# Substitutions in a nanobody directed at a PD-(D/E)XK nuclease family transposase

The target was a PD-(D/E)XK nuclease family transposase, or possibly one domain of it. The site examined lay on a largely helical surface.

Target sequence: MTTAELFVEATKKNYQFPFRGMINIIDLWELSVQNLDLVFKSLNADYKKSEEESLLSAQTKESEELSEKIEIVKYIVNEKLAEKKAKEDAKKNREMKQRLLEIKAKRQDAALEGLSDAELDKMIQAME

Starting nanobody (VHH) sequence: QVQLQESGGGLVQPGGSLRLSCAASGFTFRFHDMNWVRQAPGEGREWVSSISGTFGIPYYADSVKGRFTIARDNVKNTLYLLMDSLKSDDTAVYYCARSDTIVLGSIRSIDSWGQGTQVTVSS

This is the structural model for those sequences.
Amino acid sequence: MTTAELFVEATKKNYQFPFRGMINIIDLWELSVQNLDLVFKSLNADYKKSEEESLLSAQTKESEELSEKIEIVKYIVNEKLAEKKAKEDAKKNREMKQRLLEIKAKRQDAALEGLSDAELDKMIQAME
Amino acid sequence: QVQLQESGGGLVQPGGSLRLSCAASGFTFRFHDMNWVRQAPGEGREWVSSISGTFGIPYYADSVKGRFTIARDNVKNTLYLLMDSLKSDDTAVYYCARSDTIVLGSIRSIDSWGQGTQVTVSS
């Protein structure tokens, strides 16, 4: 089962997740990583209990649904962490770019400051 | 007690391929997300890839995406890493690792480590 197929199934079946009551899959995206971890712990406890109470080696319908919900929560957590990392990397890149531009500007100013008065006068007259 | 035993490392030329295996025991394998982590000489440990225990959904570091394939066999309790298009930068000790949290893609989530297997890509 692909990630896309999992989310389609969860949407079609209107999966509910335990968080101060029951919330839907859309609401999960609004939770912090810390709160998503609480949802995971609740689901995981139920999943392990359902596996321990089964005399069958194959997954029951209940344990299969729990495992699907767990995978959804894991996916959302890791997408949020990837977005956070991407934002941090972009910020670092913007800061480095700005620093490089400032260095370049200072070098241009230093080059102009190194010119003689005659050279500066020539440049000024060329702009008229 | 959690035991993770890697195998399949070796010496390979650039552009070559290797398959790493990890035999797992001492825990319920299908309940845990599994990882490959590598450590190049003189460097810290770098997360390479993870695979979820429930549906086997793979996750990859950008540096290996498209070249490496992670897989698991929950019947044999074995984790795999198929490495293609190997580069000299892939030279490292590769560790099989088990996650203890929901967070993937970080070595901080790892609670159990194997002994590692050496992969050397010589040019």

All structures and binding effects were computed, and none was tested experimentally. Residues are numbered sequentially along each chain, not by an antibody scheme. Each variant was built from the best design so far, by substitution in the nanobody's binding loops (CDRs).

## Phe55 to Asn

Phe55 in CDR2 became Asn. Its original partners were unknown, as the starting design could not be placed reliably on the target. The variant was predicted to associate less readily and was discarded. Its placement was also uncertain, leaving no structural explanation.

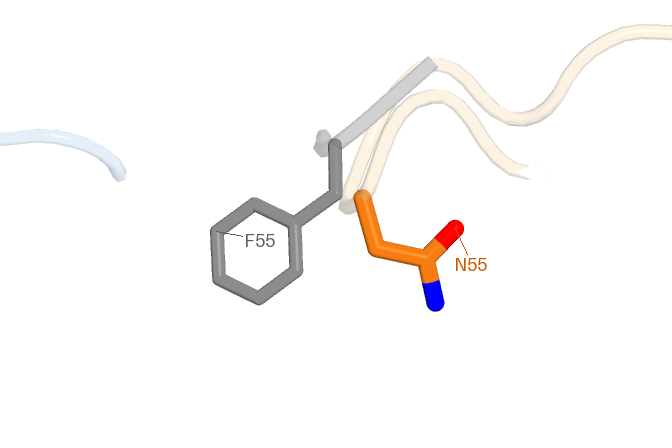
Phe55 to Asn, with the old binder superimposed on the new pose, the old side chain gray and the new orange; target residues, blue in other close-ups, are too distant to appear. Each close-up shows one of several predicted models, with close polar atoms joined by dashes; the text goes by what most predictions agree on, which may be fewer bonds.

## Phe55 to Ile

The same Phe55, without known partners, became Ile. By the model's reckoning this was a stronger binder, and it was carried forward. A defined pose emerged, with Ile55 against target Ser67, Glu68 and Glu71. A compact hydrophobic group probably suited the side-chain carbons along this helix better than a ring or an amide.

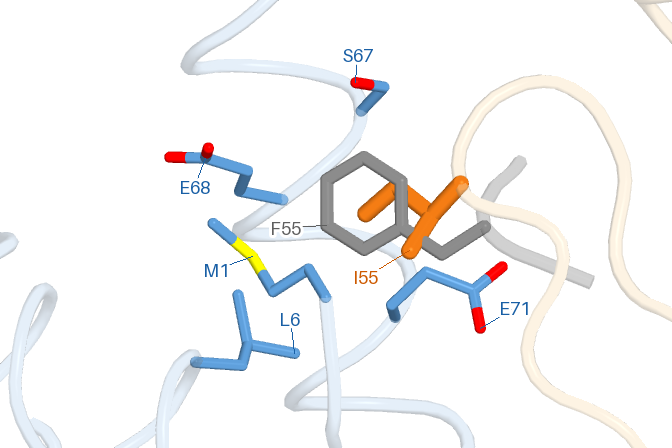
Phe55 to Ile, near target Ser67, Glu68 and Glu71.

## Ile55 to Thr and Ile57 to Pro

Ile55, lying along that helix, became Thr, while Ile57, resting on target Glu71, became Pro. Predicted binding fell sharply, and the pair was rejected. No reliable pose remained. Thr offers less hydrophobic surface and Pro constrains the backbone, so either could have disturbed CDR2.

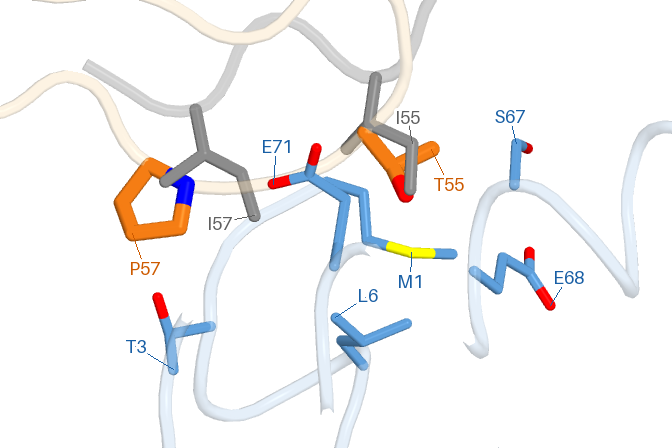
Ile55 to Thr and Ile57 to Pro, superimposed on the earlier pose near target Ser67, Glu68 and Glu71.

## Tyr59 to Thr and Leu104 to His

Tyr59 in CDR2, which grazed target Glu71, became Thr. Leu104 in CDR3, which met target Asn78 through packing and a backbone hydrogen bond, became His. The complex showed greatly impaired computed binding, and neither change was kept. Its geometry was too uncertain to reveal why.

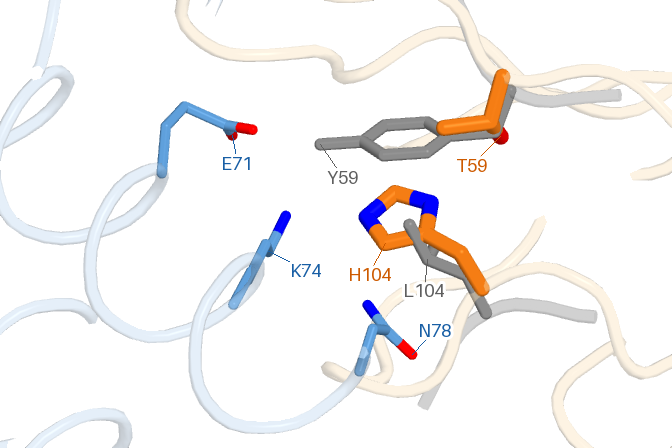
Tyr59 to Thr and Leu104 to His, with target Glu71, Lys74 and Asn78.

## Thr54 to Asn

Thr54 in CDR2, lightly touching target Tyr47, Gln59 and Ser67, became Asn. The modelled complex seemed about as tightly bound, so Thr stayed. Asn54 still brushed Tyr47 and Ser67, suggesting that either small polar residue contributed little in this background.

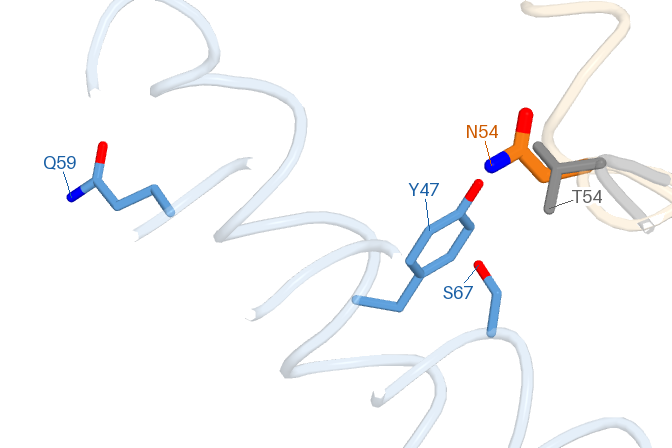
Thr54 to Asn, beside target Tyr47, Gln59 and Ser67.

## Ile55 to Arg and Ile57 to Thr

Ile55 and Ile57, both packed against target Glu71, became Arg and Thr respectively. The variant was expected to associate less readily and was set aside. It lacked a dependable pose. Positive charge near the target's glutamates apparently could not replace the two hydrophobic side chains.

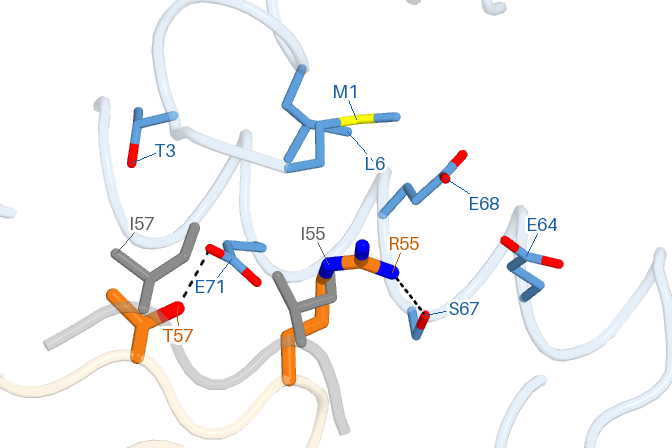
Ile55 to Arg and Ile57 to Thr, with target Glu64, Ser67, Glu68 and Glu71.

## Arg30 to Leu

Arg30 in CDR1, which formed a salt bridge with target Glu51, became Leu. The model judged this a far weaker binder, and Arg was retained. The nanobody lost its defined placement, probably because neutral Leu could not supply the anchoring charge pair.

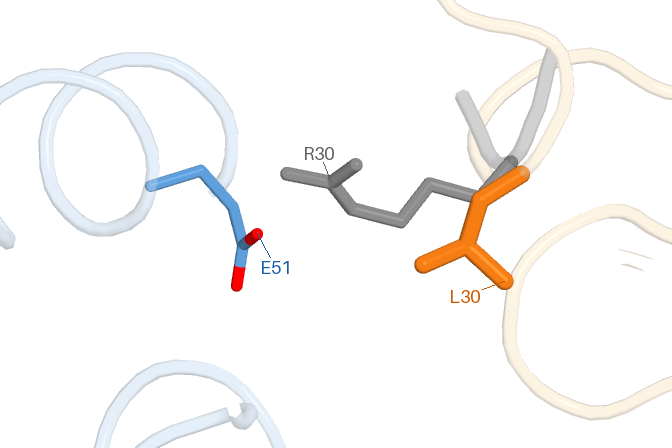
Arg30 to Leu, superimposed on the earlier pose beside target Glu51.

## Phe31 to His and Ile102 to Val

Phe31 in CDR1, against target Tyr47 and Glu51, became His. Ile102 in CDR3, which contacted target Phe40, Lys74 and Val77 and made a backbone hydrogen bond to Asn78, became Val. Predicted binding rose, making this the best design so far.

His31 kept the old partners and added target Lys48. Val102 added target Asp37 and Val73, although binder residues 102 and 104 lost their backbone bonds to Asn78. A polar ring may have suited the charged surroundings, and the shorter Val may have settled more closely between helices, but their contributions were not separated.

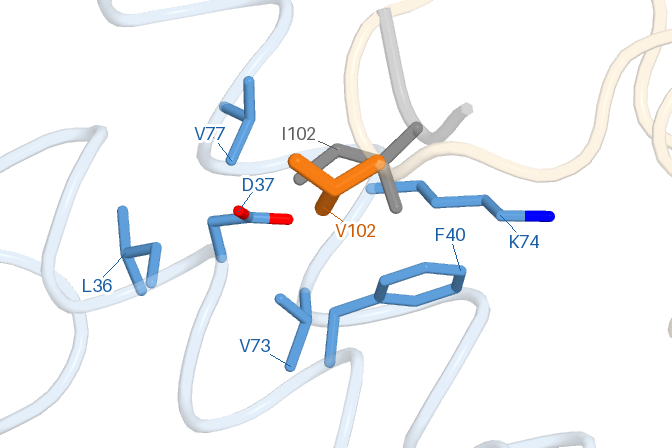
Ile102 to Val, among target Asp37, Phe40, Val73, Lys74 and Val77.

## Thr54 to Val and Ile55 to Phe

Thr54, now packed against target Ser67 and Ile70 and hydrogen-bonded to Glu71, became Val. Ile55, on the same target helix, reverted to Phe. Computed binding was severely impaired, and both changes were dropped.

Val54 merely skimmed target Tyr47, while Phe55 kept the helix contacts and reached target Met1. Elsewhere, His31 lost target Lys48, and Tyr59 lost a hydrogen bond to target Glu71. Removing the hydroxyl, adding bulk, or both may have unseated CDR2.

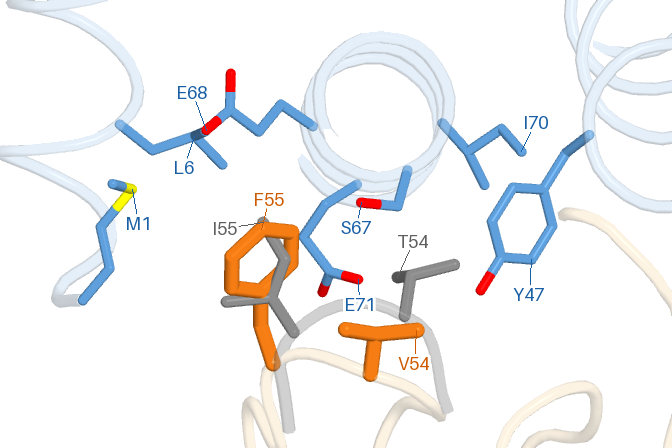
Thr54 to Val and Ile55 to Phe, with target Met1, Tyr47, Ser67, Ile70 and Glu71.

## Val102 to Leu and Leu104 to Tyr

Val102, seated in the target patch around Phe40 and Val77, became Leu. Leu104, only grazing target Lys74 and Asn78, became Tyr. The modelled complex seemed more loosely bound, and the pair was not kept.

Both new residues made backbone hydrogen bonds to target Asn78, and Tyr104 also bonded to target Glu71. However, residue 102 lost target Val73, and His31 lost target Lys48. The added bonds apparently did not offset a poorer fit of the side chains.

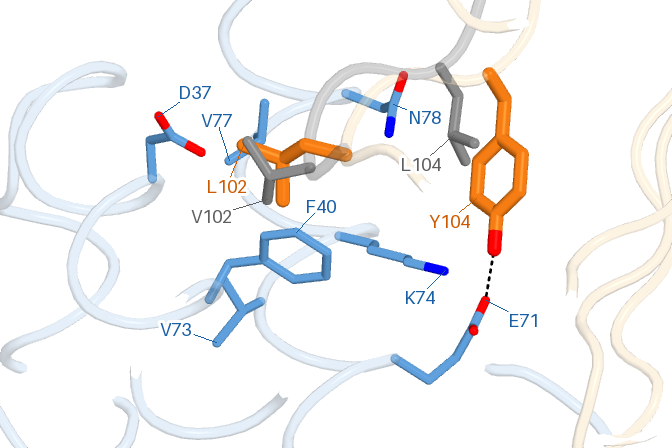
Val102 to Leu and Leu104 to Tyr, with target Phe40, Glu71, Val73, Lys74 and Asn78.

## Tyr59 to Trp

Tyr59, hydrogen-bonded to target Glu71, became Trp. The variant was predicted to associate less readily, so Tyr remained. Trp59 lay against target Tyr75 and Asn78 instead, while Thr54 gained packing with target Tyr47 and Leu104 recovered its contacts with Asn78. The lost hydrogen bond was probably worth more than these gains.

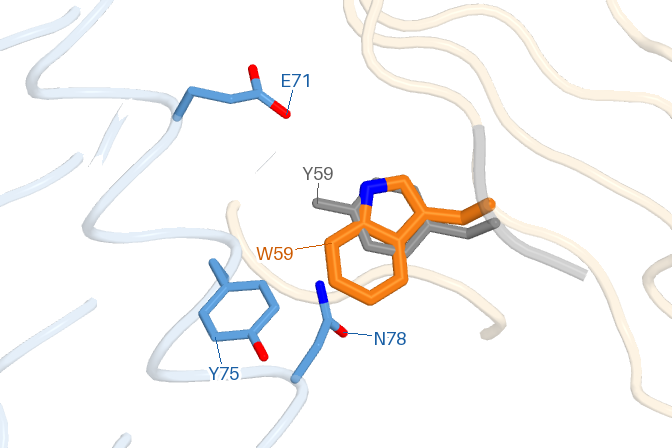
Tyr59 to Trp, near target Glu71, Tyr75 and Asn78.

## Arg30 to Phe and Val103 to Leu

Arg30, paired with target Glu51, became Phe, and Val103 in CDR3, against target Leu81, became Leu. The prediction was a steep drop in binding, and both were rejected. No trustworthy pose was found. Loss of the salt bridge could again account for this, leaving the effect of Leu103 unknown.

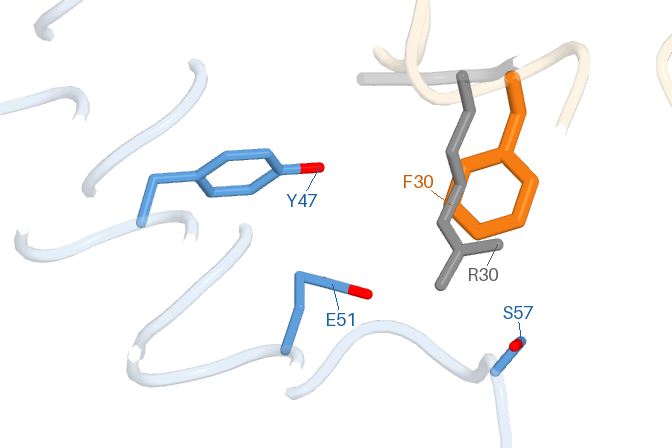
Arg30 to Phe, with target Tyr47, Glu51 and Ser57.

## His32 to Tyr and Thr101 to Ser

His32 in CDR1, without a consistent target partner, became Tyr. Thr101 in CDR3, brushing target Phe40 and Lys74, became Ser. The complex showed improved computed binding, and both substitutions were carried forward. Tyr32 only just reached target Lys48, and Ser101 kept the same faint contacts, so the interface offered no clear explanation.

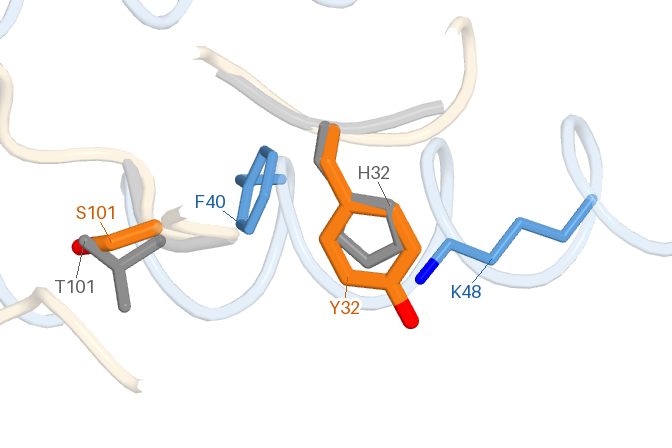
His32 to Tyr and Thr101 to Ser, near target Phe40 and Lys48.

## Ser52 to His and Ile57 to Arg

In CDR2, Ser52, hydrogen-bonded to target Glu71, became His, and Ile57, resting on that glutamate, became Arg. The modelled complex seemed far more loosely bound, and the variant was discarded. Its pose was unresolved. Either larger side chain may have crowded Glu71, despite Arg's complementary charge.

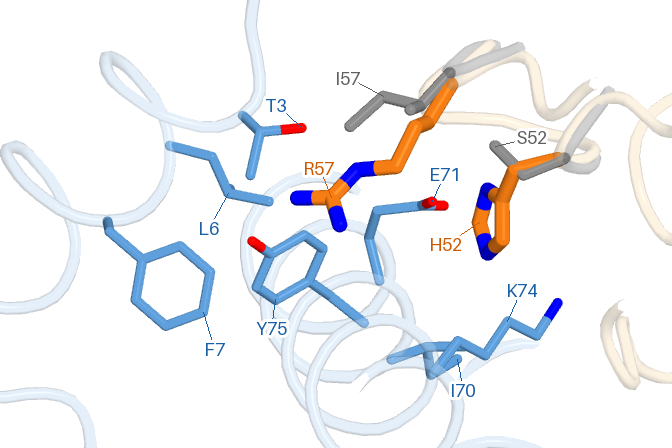
Ser52 to His and Ile57 to Arg, superimposed on the earlier pose near target Ile70, Glu71, Lys74 and Tyr75.

## Asp33 to Gly

Asp33 in CDR1, salt-bridged to target Lys74, became Gly. The variant was expected to associate much less readily, so Asp was retained. Gly33 made no persistent target contact. The missing charge pair was the likely cause, perhaps compounded by greater loop flexibility.

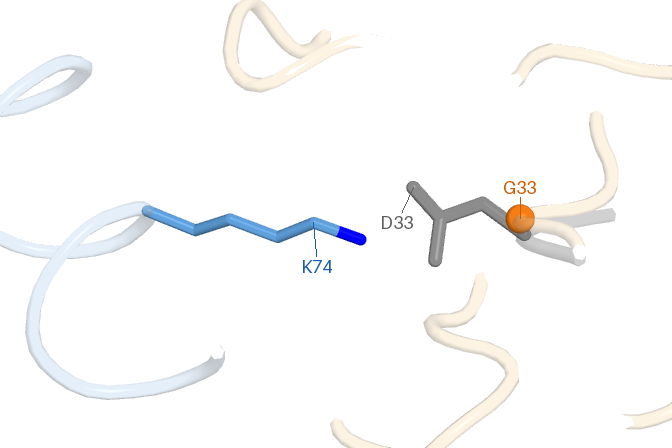
Asp33 to Gly, beside target Lys74.

## Tyr32 to Arg and Tyr59 to Phe

Tyr32, grazing target Lys48, became Arg, and Tyr59, bonded to target Glu71, became Phe. By the model's estimate this was a weaker binder, and it was set aside.

Arg32 found no stable partner, and Phe59 lay against target Asn78. The pose shifted: Arg30 exchanged target Glu51 for Glu64, while His31 left target Lys48 and Glu51 and hydrogen-bonded to Tyr47 and Glu64. The result again suggested a role for the Tyr59 hydroxyl, although Arg32 may have contributed.

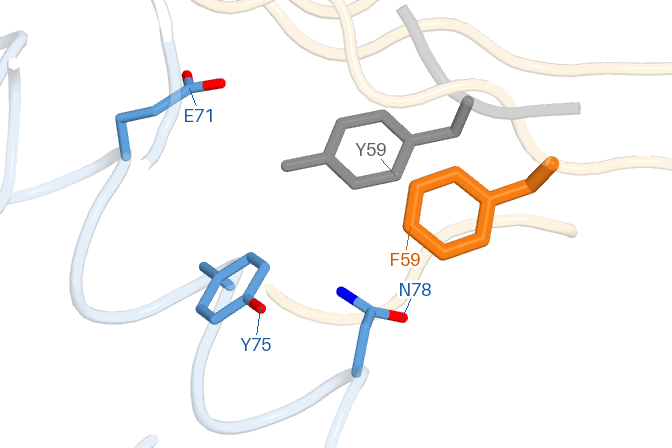
Tyr59 to Phe, with target Glu71, Tyr75 and Asn78.

## His31 to Arg and Ile55 to Asn

His31, against target Tyr47, Lys48 and Glu51, became Arg. Ile55, against target Ser67, Glu68 and Glu71, became Asn. Predicted binding was far lower, and neither change was kept. The nanobody could not be positioned reliably. Asn55 had already fared poorly alone, so Arg31 was not necessarily responsible.

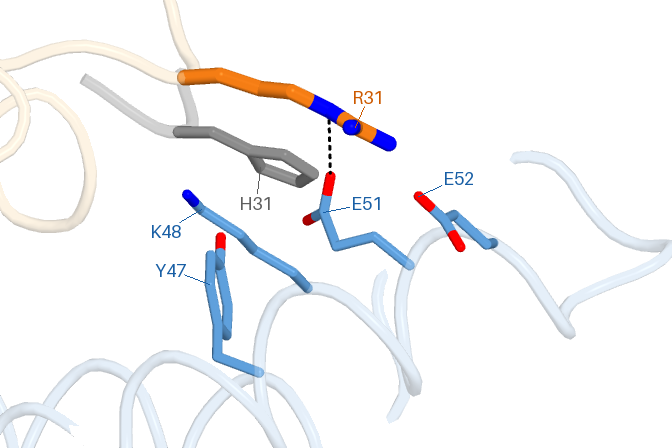
His31 to Arg, with target Tyr47, Lys48, Glu51 and Glu52.

## The resulting design

The best design overall combined Phe31 to His, His32 to Tyr, Phe55 to Ile, Thr101 to Ser and Ile102 to Val. It was predicted to bind far better than the starting nanobody, with moderate confidence in its interface.

Final sequence: QVQLQESGGGLVQPGGSLRLSCAASGFTFRHYDMNWVRQAPGEGREWVSSISGTIGIPYYADSVKGRFTIARDNVKNTLYLLMDSLKSDDTAVYYCARSDSVVLGSIRSIDSWGQGTQVTVSS

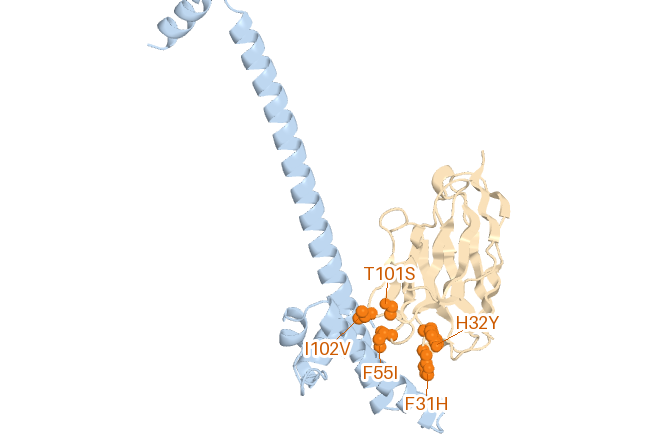
The final complex, with the target pale blue, the binder pale orange and the substituted side chains as orange spheres.

## What the predictions favored

The predictions favored complementary charges in CDR1: positive Arg30 for target Glu51 and negative Asp33 for target Lys74. Removing either alone was very costly. Binder Asp100 paired with target Lys48 and hydrogen-bonded to Asn44, but was never varied.

Around target Glu71, the favored design supplied hydroxyl groups from Ser52, Thr54 and Tyr59, flanked by aliphatic Ile55 and Ile57. In CDR3, compact Val102 occupied the target patch containing Phe40, Val73 and Val77, while Val103 and Leu104 met target Leu81 and Lys74. His31 placed a polar ring against target Tyr47, although it, Val102, Tyr32 and Ser101 were supported only by paired substitutions.

The predictions argued against polar or aromatic residues at position 55, loss of the hydroxyls facing target Glu71, and bulkier side chains in the contacting parts of CDR2 and CDR3. Additional contacts were no guarantee of better predicted binding when they displaced existing ones.